The target was Sjogrens syndrome scleroderma autoantigen 1 from Nitrososphaerota, or possibly one domain of that protein. Its binding site combined a helical face, where hydrophobic side chains lay between charged ones, with the neighbouring loops.

The target had this sequence: MASRERDVVKRMSEALKAGGKMLAETCPVCGNPLFEIKGEMRCVSCDKPVVVVRDQTESGRALLPVVLSSIETIVVEKLDELSTRLASAVEVKEIEEIAEALDSLLALLMKSEELARVVRRKE

The starting design was a helical minibinder: SPSLEERVERIAERMLRRGGDMTEIINAALDRALSLAESEDDYEIALATFMRVKMRFLEEQRRRAARRQ

Here is the predicted structure of the unmutated complex.
Amino acid sequence: MASRERDVVKRMSEALKAGGKMLAETCPVCGNPLFEIKGEMRCVSCDKPVVVVRDQTESGRALLPVVLSSIETIVVEKLDELSTRLASAVEVKEIEEIAEALDSLLALLMKSEELARVVRRKE
Amino acid sequence: SPSLEERVERIAERMLRRGGDMTEIINAALDRALSLAESEDDYEIALATFMRVKMRFLEEQRRRAARRQ
Repeated sequence: MASRERDVVKRMSEALKAGGKMLAETCPVCGNPLFEIKGEMRCVSCDKPVVVVRDQTESGRALLPVVLSSIETIVVEKLDELSTRLASAVEVKEIEEIAEALDSLLALLMKSEELARVVRRKE
Repeated sequence: SPSLEERVERIAERMLRRGGDMTEIINAALDRALSLAESEDDYEIALATFMRVKMRFLEEQRRRAARRQ
């Protein structure tokens, strides 16, 4: 647990050495400072893009690709975890529960990709 | 003699109050604070200290703005 703070500081150091700038804004998930690296706002603790919302209507349309990308990353990680559990599962009820969770996550991923296509076409 | 943390804190408090473009001021203050580091351990200490002071300063600014409403 004490090493988590050191890990965040090391990631901030790496961001600065890569030419990143520390921003005034903080990550809405973890509260650590955001960095701008190559024009992209990122949270070094969460290690993913973050978008700061200023205008609800315009921000919603502009932010959607970033938010969808973040969701997809999380879903892929969960699919990987569940596939590992499925490989070792032996009870029929456990297999059914894992399969149901996989189905739901794949459906979510399909919806996310569909929305991403709609947003990209408009830009 | 003041510690590295005390020196970093003093720099951050002084520079962040200057106003203007916050990203420019934050990174100018950060560069100044990190220049005090003479080792990798110092660099990490300075960075962690600066982060804490910056977050405290901006939280105070948000609270002052909320009270005016």

All structures and effects on binding described here were computed rather than measured.

In the starting model, the binder's second helix set Ile26, Asn27 and Leu30 around Met22 in a target loop. Its third helix ran along the target helix, from Val9 to Lys17, and also reached the loops. Each step introduced a mutation into the best design so far.

The first step changed binder lysine 54 to arginine, and predicted binding held. Lysine had lain against target Met22 and hydrogen-bonded to the backbone of Leu23 and Ala24. Arginine kept those bonds and reached Pro33 and the backbone of Glu25, but it left Met22, and binder Leu58 lost touch with target Ala24. Gains and losses may have cancelled, and lysine stayed.

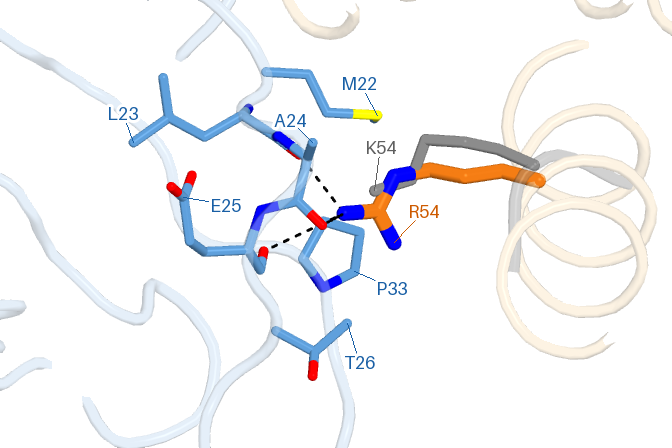
Binder lysine 54 (gray) to arginine (orange), with target residues Met22 to Thr26 and Pro33 in blue. Here and below, any dashes link polar atoms that lie close in one sampled model; the text goes by what most predictions agree on, which may be fewer bonds.

Changing binder glutamate 44 to leucine rendered the binder more potent in predicted binding. Both side chains touched target Val9 and Lys10, but with leucine, binder Ala48, a turn along the third helix, also met Val9. A hydrocarbon probably suited the valine and the aliphatic stem of the lysine better than a carboxylate did. This variant became the best design so far.

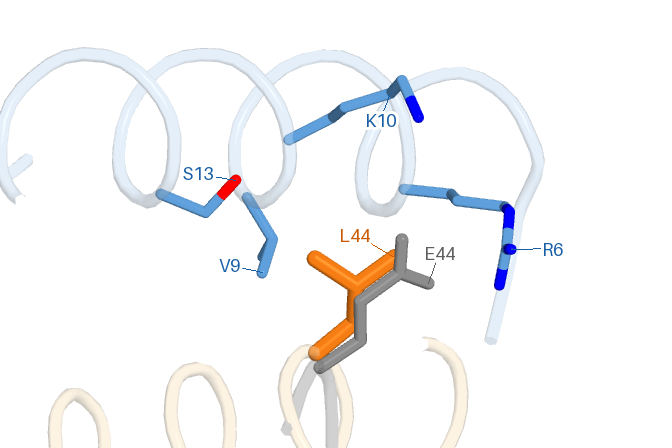
Binder glutamate 44 to leucine, beside target Arg6, Val9, Lys10 and Ser13.

For predicted binding, binder phenylalanine 50 to leucine was strongly detrimental. The ring had rested against target Met22 from the third helix, and the variant could not be placed reliably on the target. Aromatic rings pair well with methionine, so the smaller leucine may have removed important support. Phenylalanine was retained.

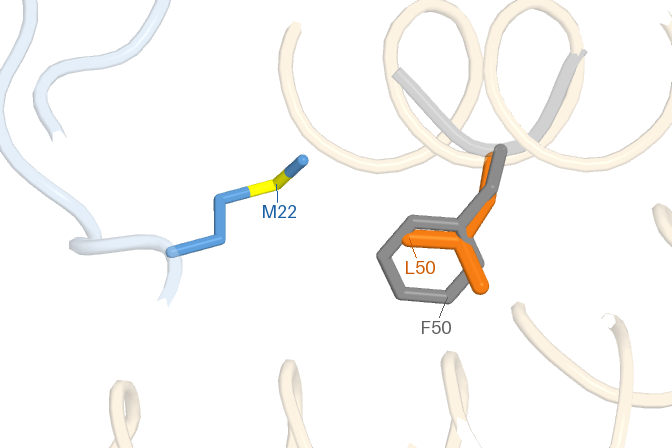
Binder phenylalanine 50 to leucine, overlaid on the earlier design's pose near target Met22.

Judged against the best design so far, now carrying Leu44, binder lysine 54 to arginine conferred no appreciable change in modelled binding. Here lysine touched target Met22 and Ala24 and bonded to the backbone of Leu23. Arginine added backbone bonds to Ala24 and Glu25 and exchanged Met22 for Pro33, while binder Leu58 again lost its contact. The extra hydrogen bonds brought no evident net gain, and lysine remained.

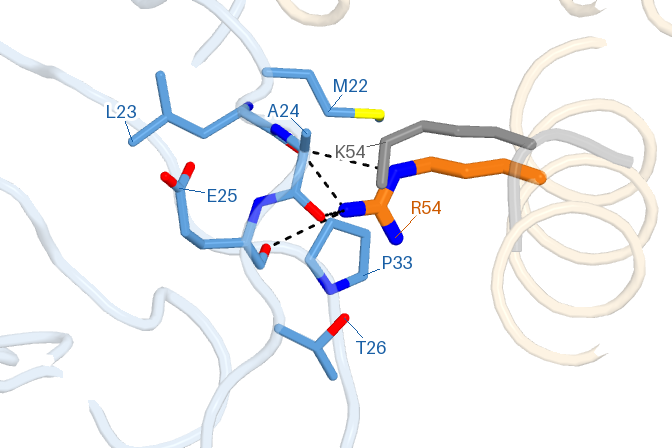
Binder lysine 54 to arginine, alongside target Met22 to Thr26 and Pro33.

The next step took binder arginine 32 to glutamate, and computed binding stayed about the same. Neither residue made a lasting contact with the target from this second-helix position, which probably explained why reversing the charge mattered so little. The mutation was not kept.

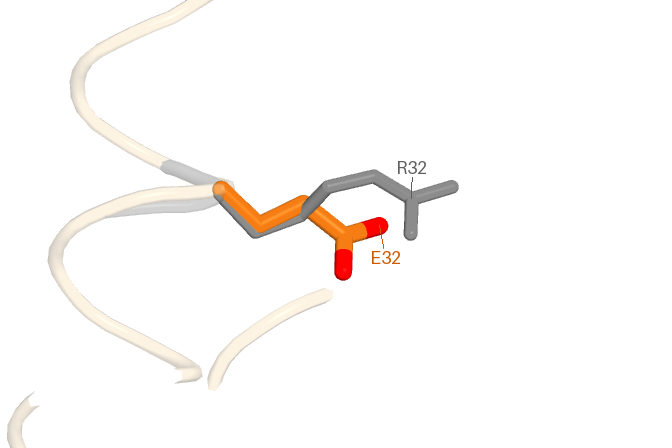
Binder arginine 32 to glutamate, with no target residue near enough to draw.

Mutating binder leucine 30 to phenylalanine made the binder far less potent in the prediction. Leucine had fitted against target Leu16 and Met22, where helix and loop came together, and the variant had no dependable bound arrangement. The rigid ring may have been too bulky for that junction, despite being hydrophobic. Leucine was kept.

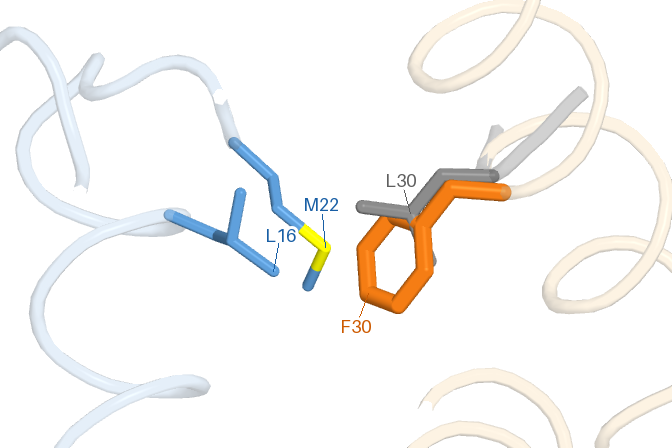
Binder leucine 30 to phenylalanine, with target Leu16 and Met22.

For modelled binding, binder leucine 47 to phenylalanine was detrimental. From the third helix, leucine touched target Val9, Met12, Ser13 and Leu16. Phenylalanine kept these partners and added Met22, and binder Tyr43 gained a hydrogen bond to target Ser13. However, target Lys17 lost both its salt bridge with binder Glu40 and its contact with Tyr43, and binder Ala48 parted from target Val9. The larger residue seemed to disturb the fit around it and was rejected.

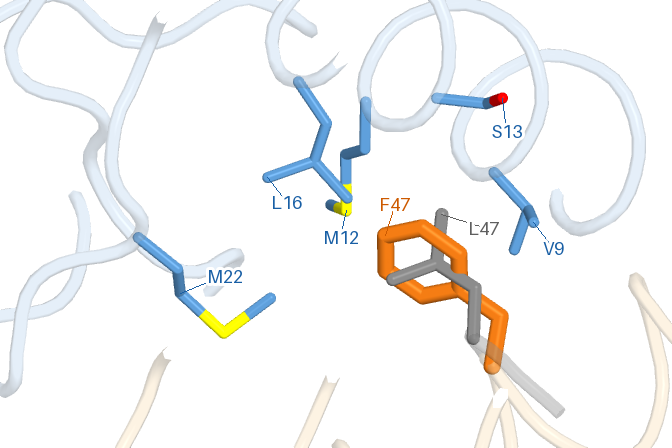
Binder leucine 47 to phenylalanine, among target Val9, Met12, Ser13, Leu16 and Met22.

Compared with the best design so far, binder glutamate 5 to proline left predicted binding essentially unchanged. Neither side chain engaged the target consistently. Proline usually disrupts helices, but this position lay near the start of the first helix, where it is more easily accommodated. Glutamate stayed.

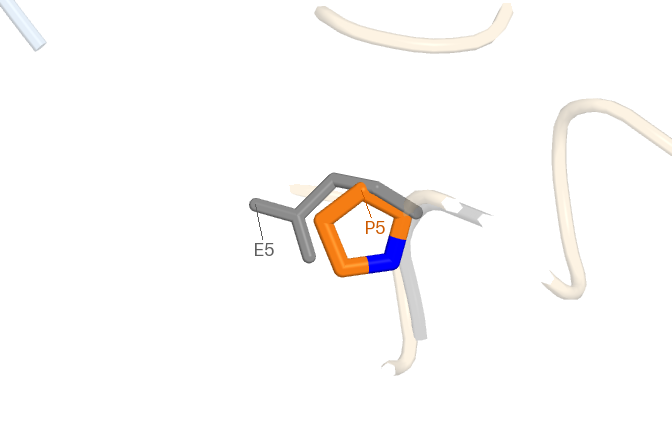
Binder glutamate 5 to proline, with no target residue in drawing range.

The following step changed binder alanine 48 to isoleucine, and predicted binding worsened. Alanine had touched target Val9, whereas isoleucine touched Glu5 as well. The added contact did not explain the decline, although a bulky, branched group beside a charged residue may have fitted poorly. Alanine was retained.

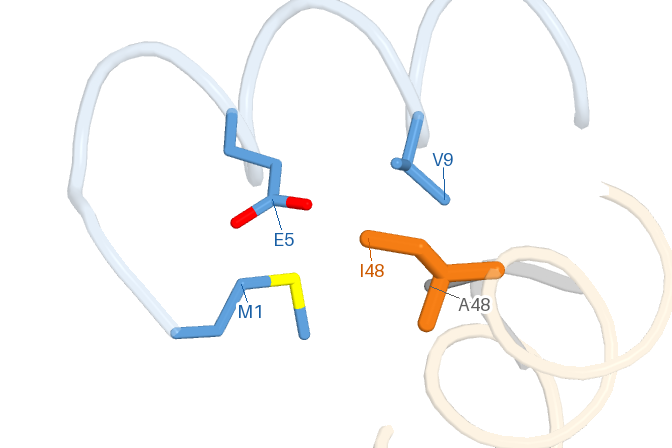
Binder alanine 48 to isoleucine, near target Met1, Glu5 and Val9.

Changing binder isoleucine 26 to tryptophan rendered the binder much less potent in computed binding. Isoleucine had nestled against target Met22 and Ala24, but tryptophan only grazed Ala24. Elsewhere, binder Thr23 met target Leu23, binder Asn27 and Met51 gained packing against target Met22, and binder Leu58 lost target Ala24. These shifts suggested that the large ring had displaced the binder along the loop, and it was discarded.

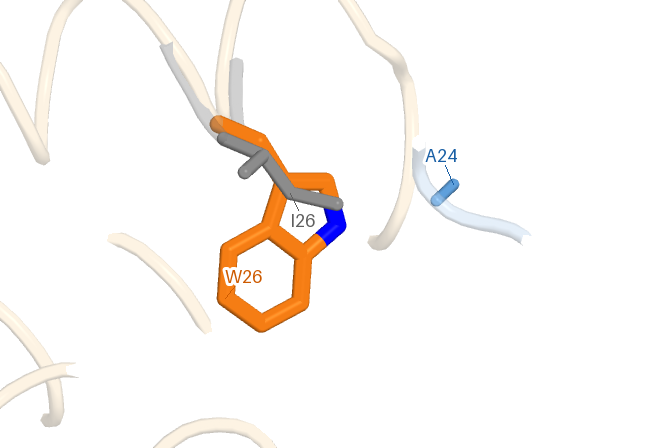
Binder isoleucine 26 to tryptophan near target Ala24, with the old binder overlaid on the new pose.

For predicted binding, binder isoleucine 26 to tyrosine was severely detrimental. Tyrosine touched target Leu23 and Ala24 but gave up Met22. As with tryptophan, binder Thr23 gained target Leu23 and binder Leu58 lost its contact. Both results implied that this part of the loop suited a compact aliphatic residue better than a large aromatic one, and isoleucine stayed.

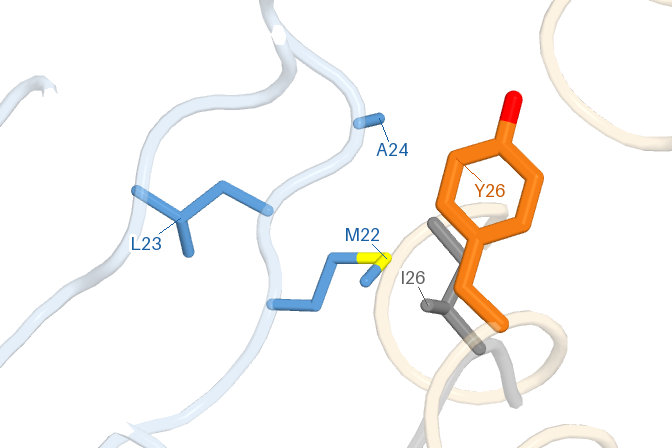
Binder isoleucine 26 to tyrosine, with target Met22, Leu23 and Ala24.

Judged against the best design so far, binder methionine 51 to tyrosine conferred no clear change in expected binding. Methionine reached target Met12 and Pro33 from the third helix, and tyrosine kept both while adding Met22. Binder Glu40 and Tyr43, however, lost their hold on target Lys17, perhaps offsetting the gain. Tyrosine was not carried forward.

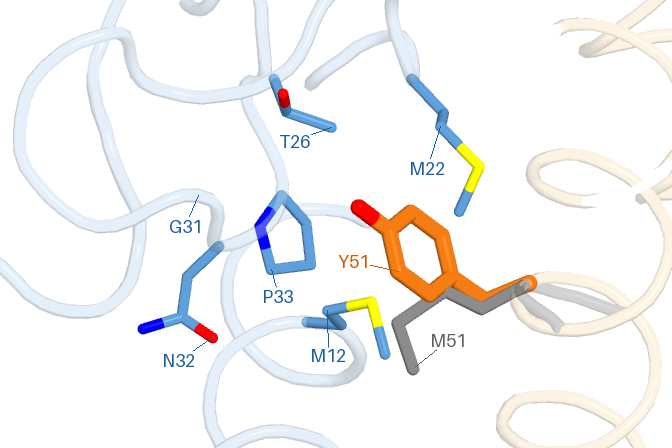
Binder methionine 51 to tyrosine, with target residues including Met12, Met22 and Pro33.

Another step took binder leucine 58 to isoleucine, and modelled binding held. Leucine, far along the third helix, had rested on target Ala24, which isoleucine only brushed. Close packing there therefore seemed to contribute little. Leucine remained.

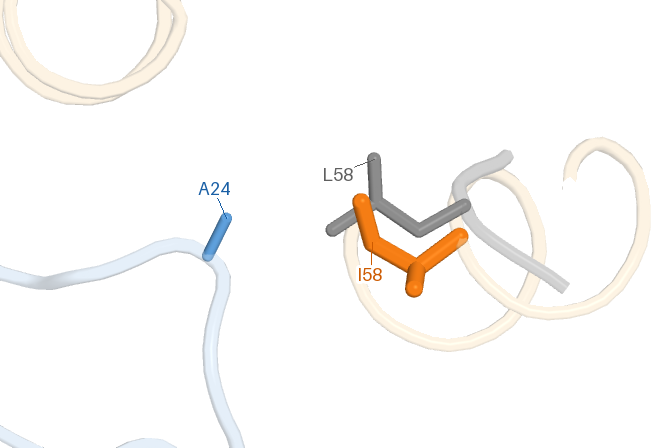
Binder leucine 58 to isoleucine, beside target Ala24.

Mutating binder tyrosine 43 to tryptophan lowered the binder's predicted potency. Tyrosine had lain along target Ser13 and Lys17. Tryptophan kept Ser13 but exchanged Lys17 for Leu16, while binder Ala48 gained a contact with target Met1. Since the Lys17 contact had disappeared without net penalty in the Tyr51 variant, the size or shape of the indole was the likelier cause. Tyrosine was kept.

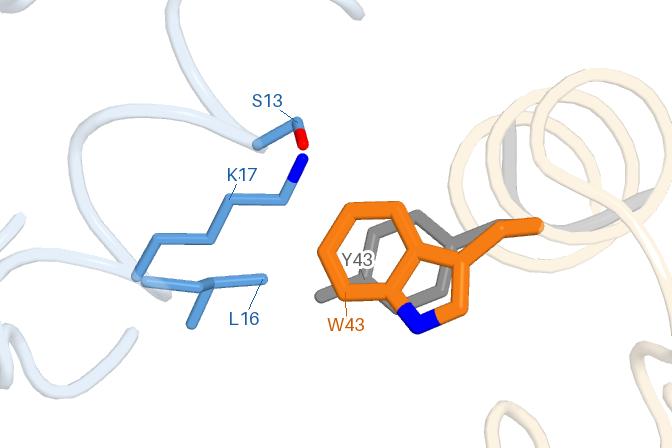
Binder tyrosine 43 to tryptophan, with target Ser13, Leu16 and Lys17.

For computed binding, binder asparagine 27 to tryptophan was highly detrimental. Asparagine had touched target Lys21 and hydrogen-bonded to the backbone of Met22, and the variant yielded no trustworthy complex. A small amide is well suited to exposed loop backbone, so the lost bond, the added bulk or both may have been responsible. Asparagine stayed.

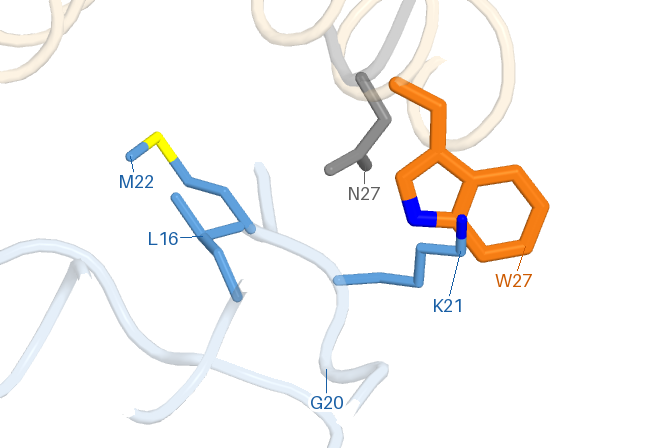
Binder asparagine 27 to tryptophan, overlaid on the earlier design's pose near target Leu16, Gly20, Lys21 and Met22.

Relative to the best design so far, binder glutamate 40 to lysine conferred about the same predicted binding. The salt bridge to target Lys17 disappeared, the new lysine found no stable partner, and binder Tyr43 also left Lys17. The ion pair was apparently worth little, as is common where water competes for the charges. The mutation was not adopted.

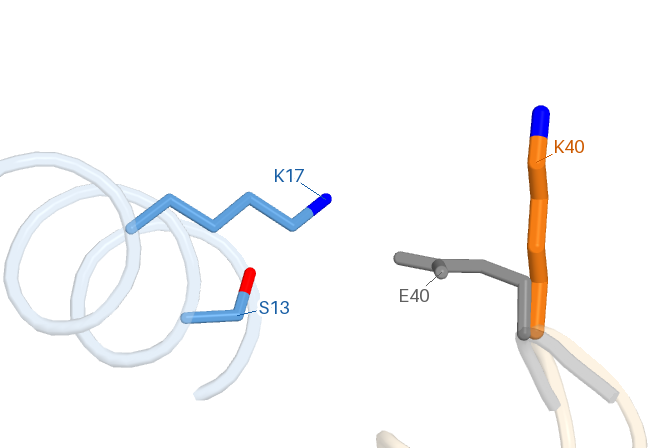
Binder glutamate 40 to lysine, near target Ser13 and Lys17.

The next step changed binder methionine 51 to threonine, and predicted binding improved. Threonine touched target Met12 and Pro33, just as methionine had, and binder Tyr43 lost its contact with target Lys17, so the contacts did not explain the gain. Possibly a short side chain reached the same partners with less crowding or loss of freedom than methionine or tyrosine. This variant became the best design so far.

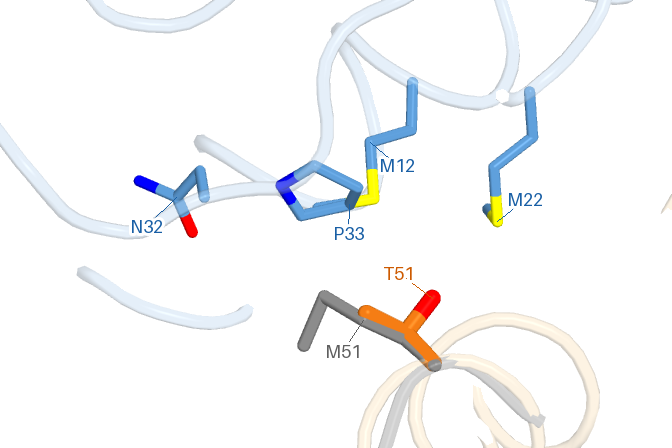
Binder methionine 51 to threonine, with target Met12, Met22, Asn32 and Pro33.

Changing binder serine 1 to glycine left the binder neither more nor less potent in the prediction. The position lay in a loop at the start of the chain, where neither residue touched the target persistently. Serine was retained.

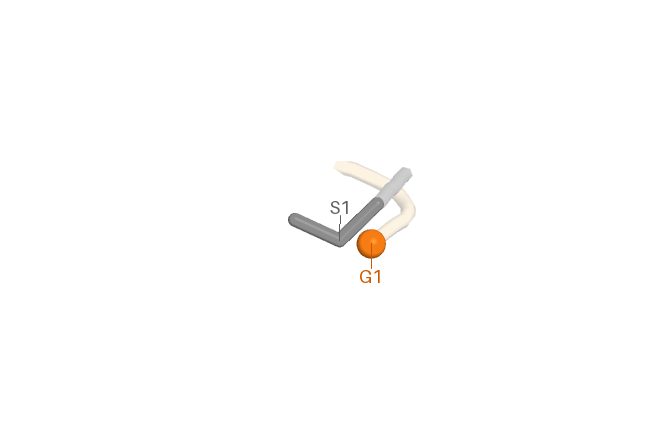
Binder serine 1 to glycine, with no target residue close enough to show.

The best design overall carried glutamate 44 to leucine and methionine 51 to threonine: SPSLEERVERIAERMLRRGGDMTEIINAALDRALSLAESEDDYLIALATFTRVKMRFLEEQRRRAARRQ

Its predicted binding was far better than that of the starting design, and its interface was modelled with confidence. That model also showed salt bridges from binder Asp41 to target Arg6 and from binder Arg52 to target Glu5, although no step tested their contribution.

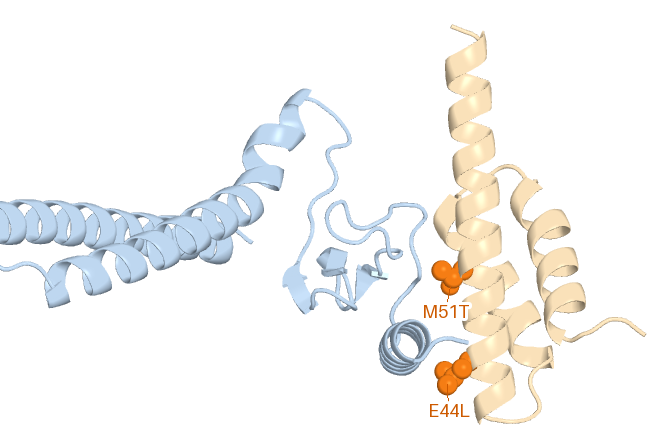
The whole final complex, with the target pale blue, the binder pale orange and the mutated side chains, Leu44 and Thr51, as orange spheres.

Taken together, the predictions favored a binder that fitted closely around target Met22. Binder positions 26, 27, 30 and 50 appeared to carry this part of the interface, with aliphatic side chains at 26 and 30, a small amide bonded to the target backbone at 27, and an aromatic ring at 50. Along the target helix, the predictions favored leucine at binder positions 44 and 47, tyrosine over tryptophan at 43 and a small residue at 48, with a short threonine at 51 against target Met12 and Pro33. They were largely indifferent to the mutations tried at binder positions 40, 54 and 58 and away from the interface. The changes to avoid were bulky aromatics at 26, 27 and 30, loss of the ring at 50 and, less severely, added bulk at 43, 47 and 48, even where the larger residue reached more of the target.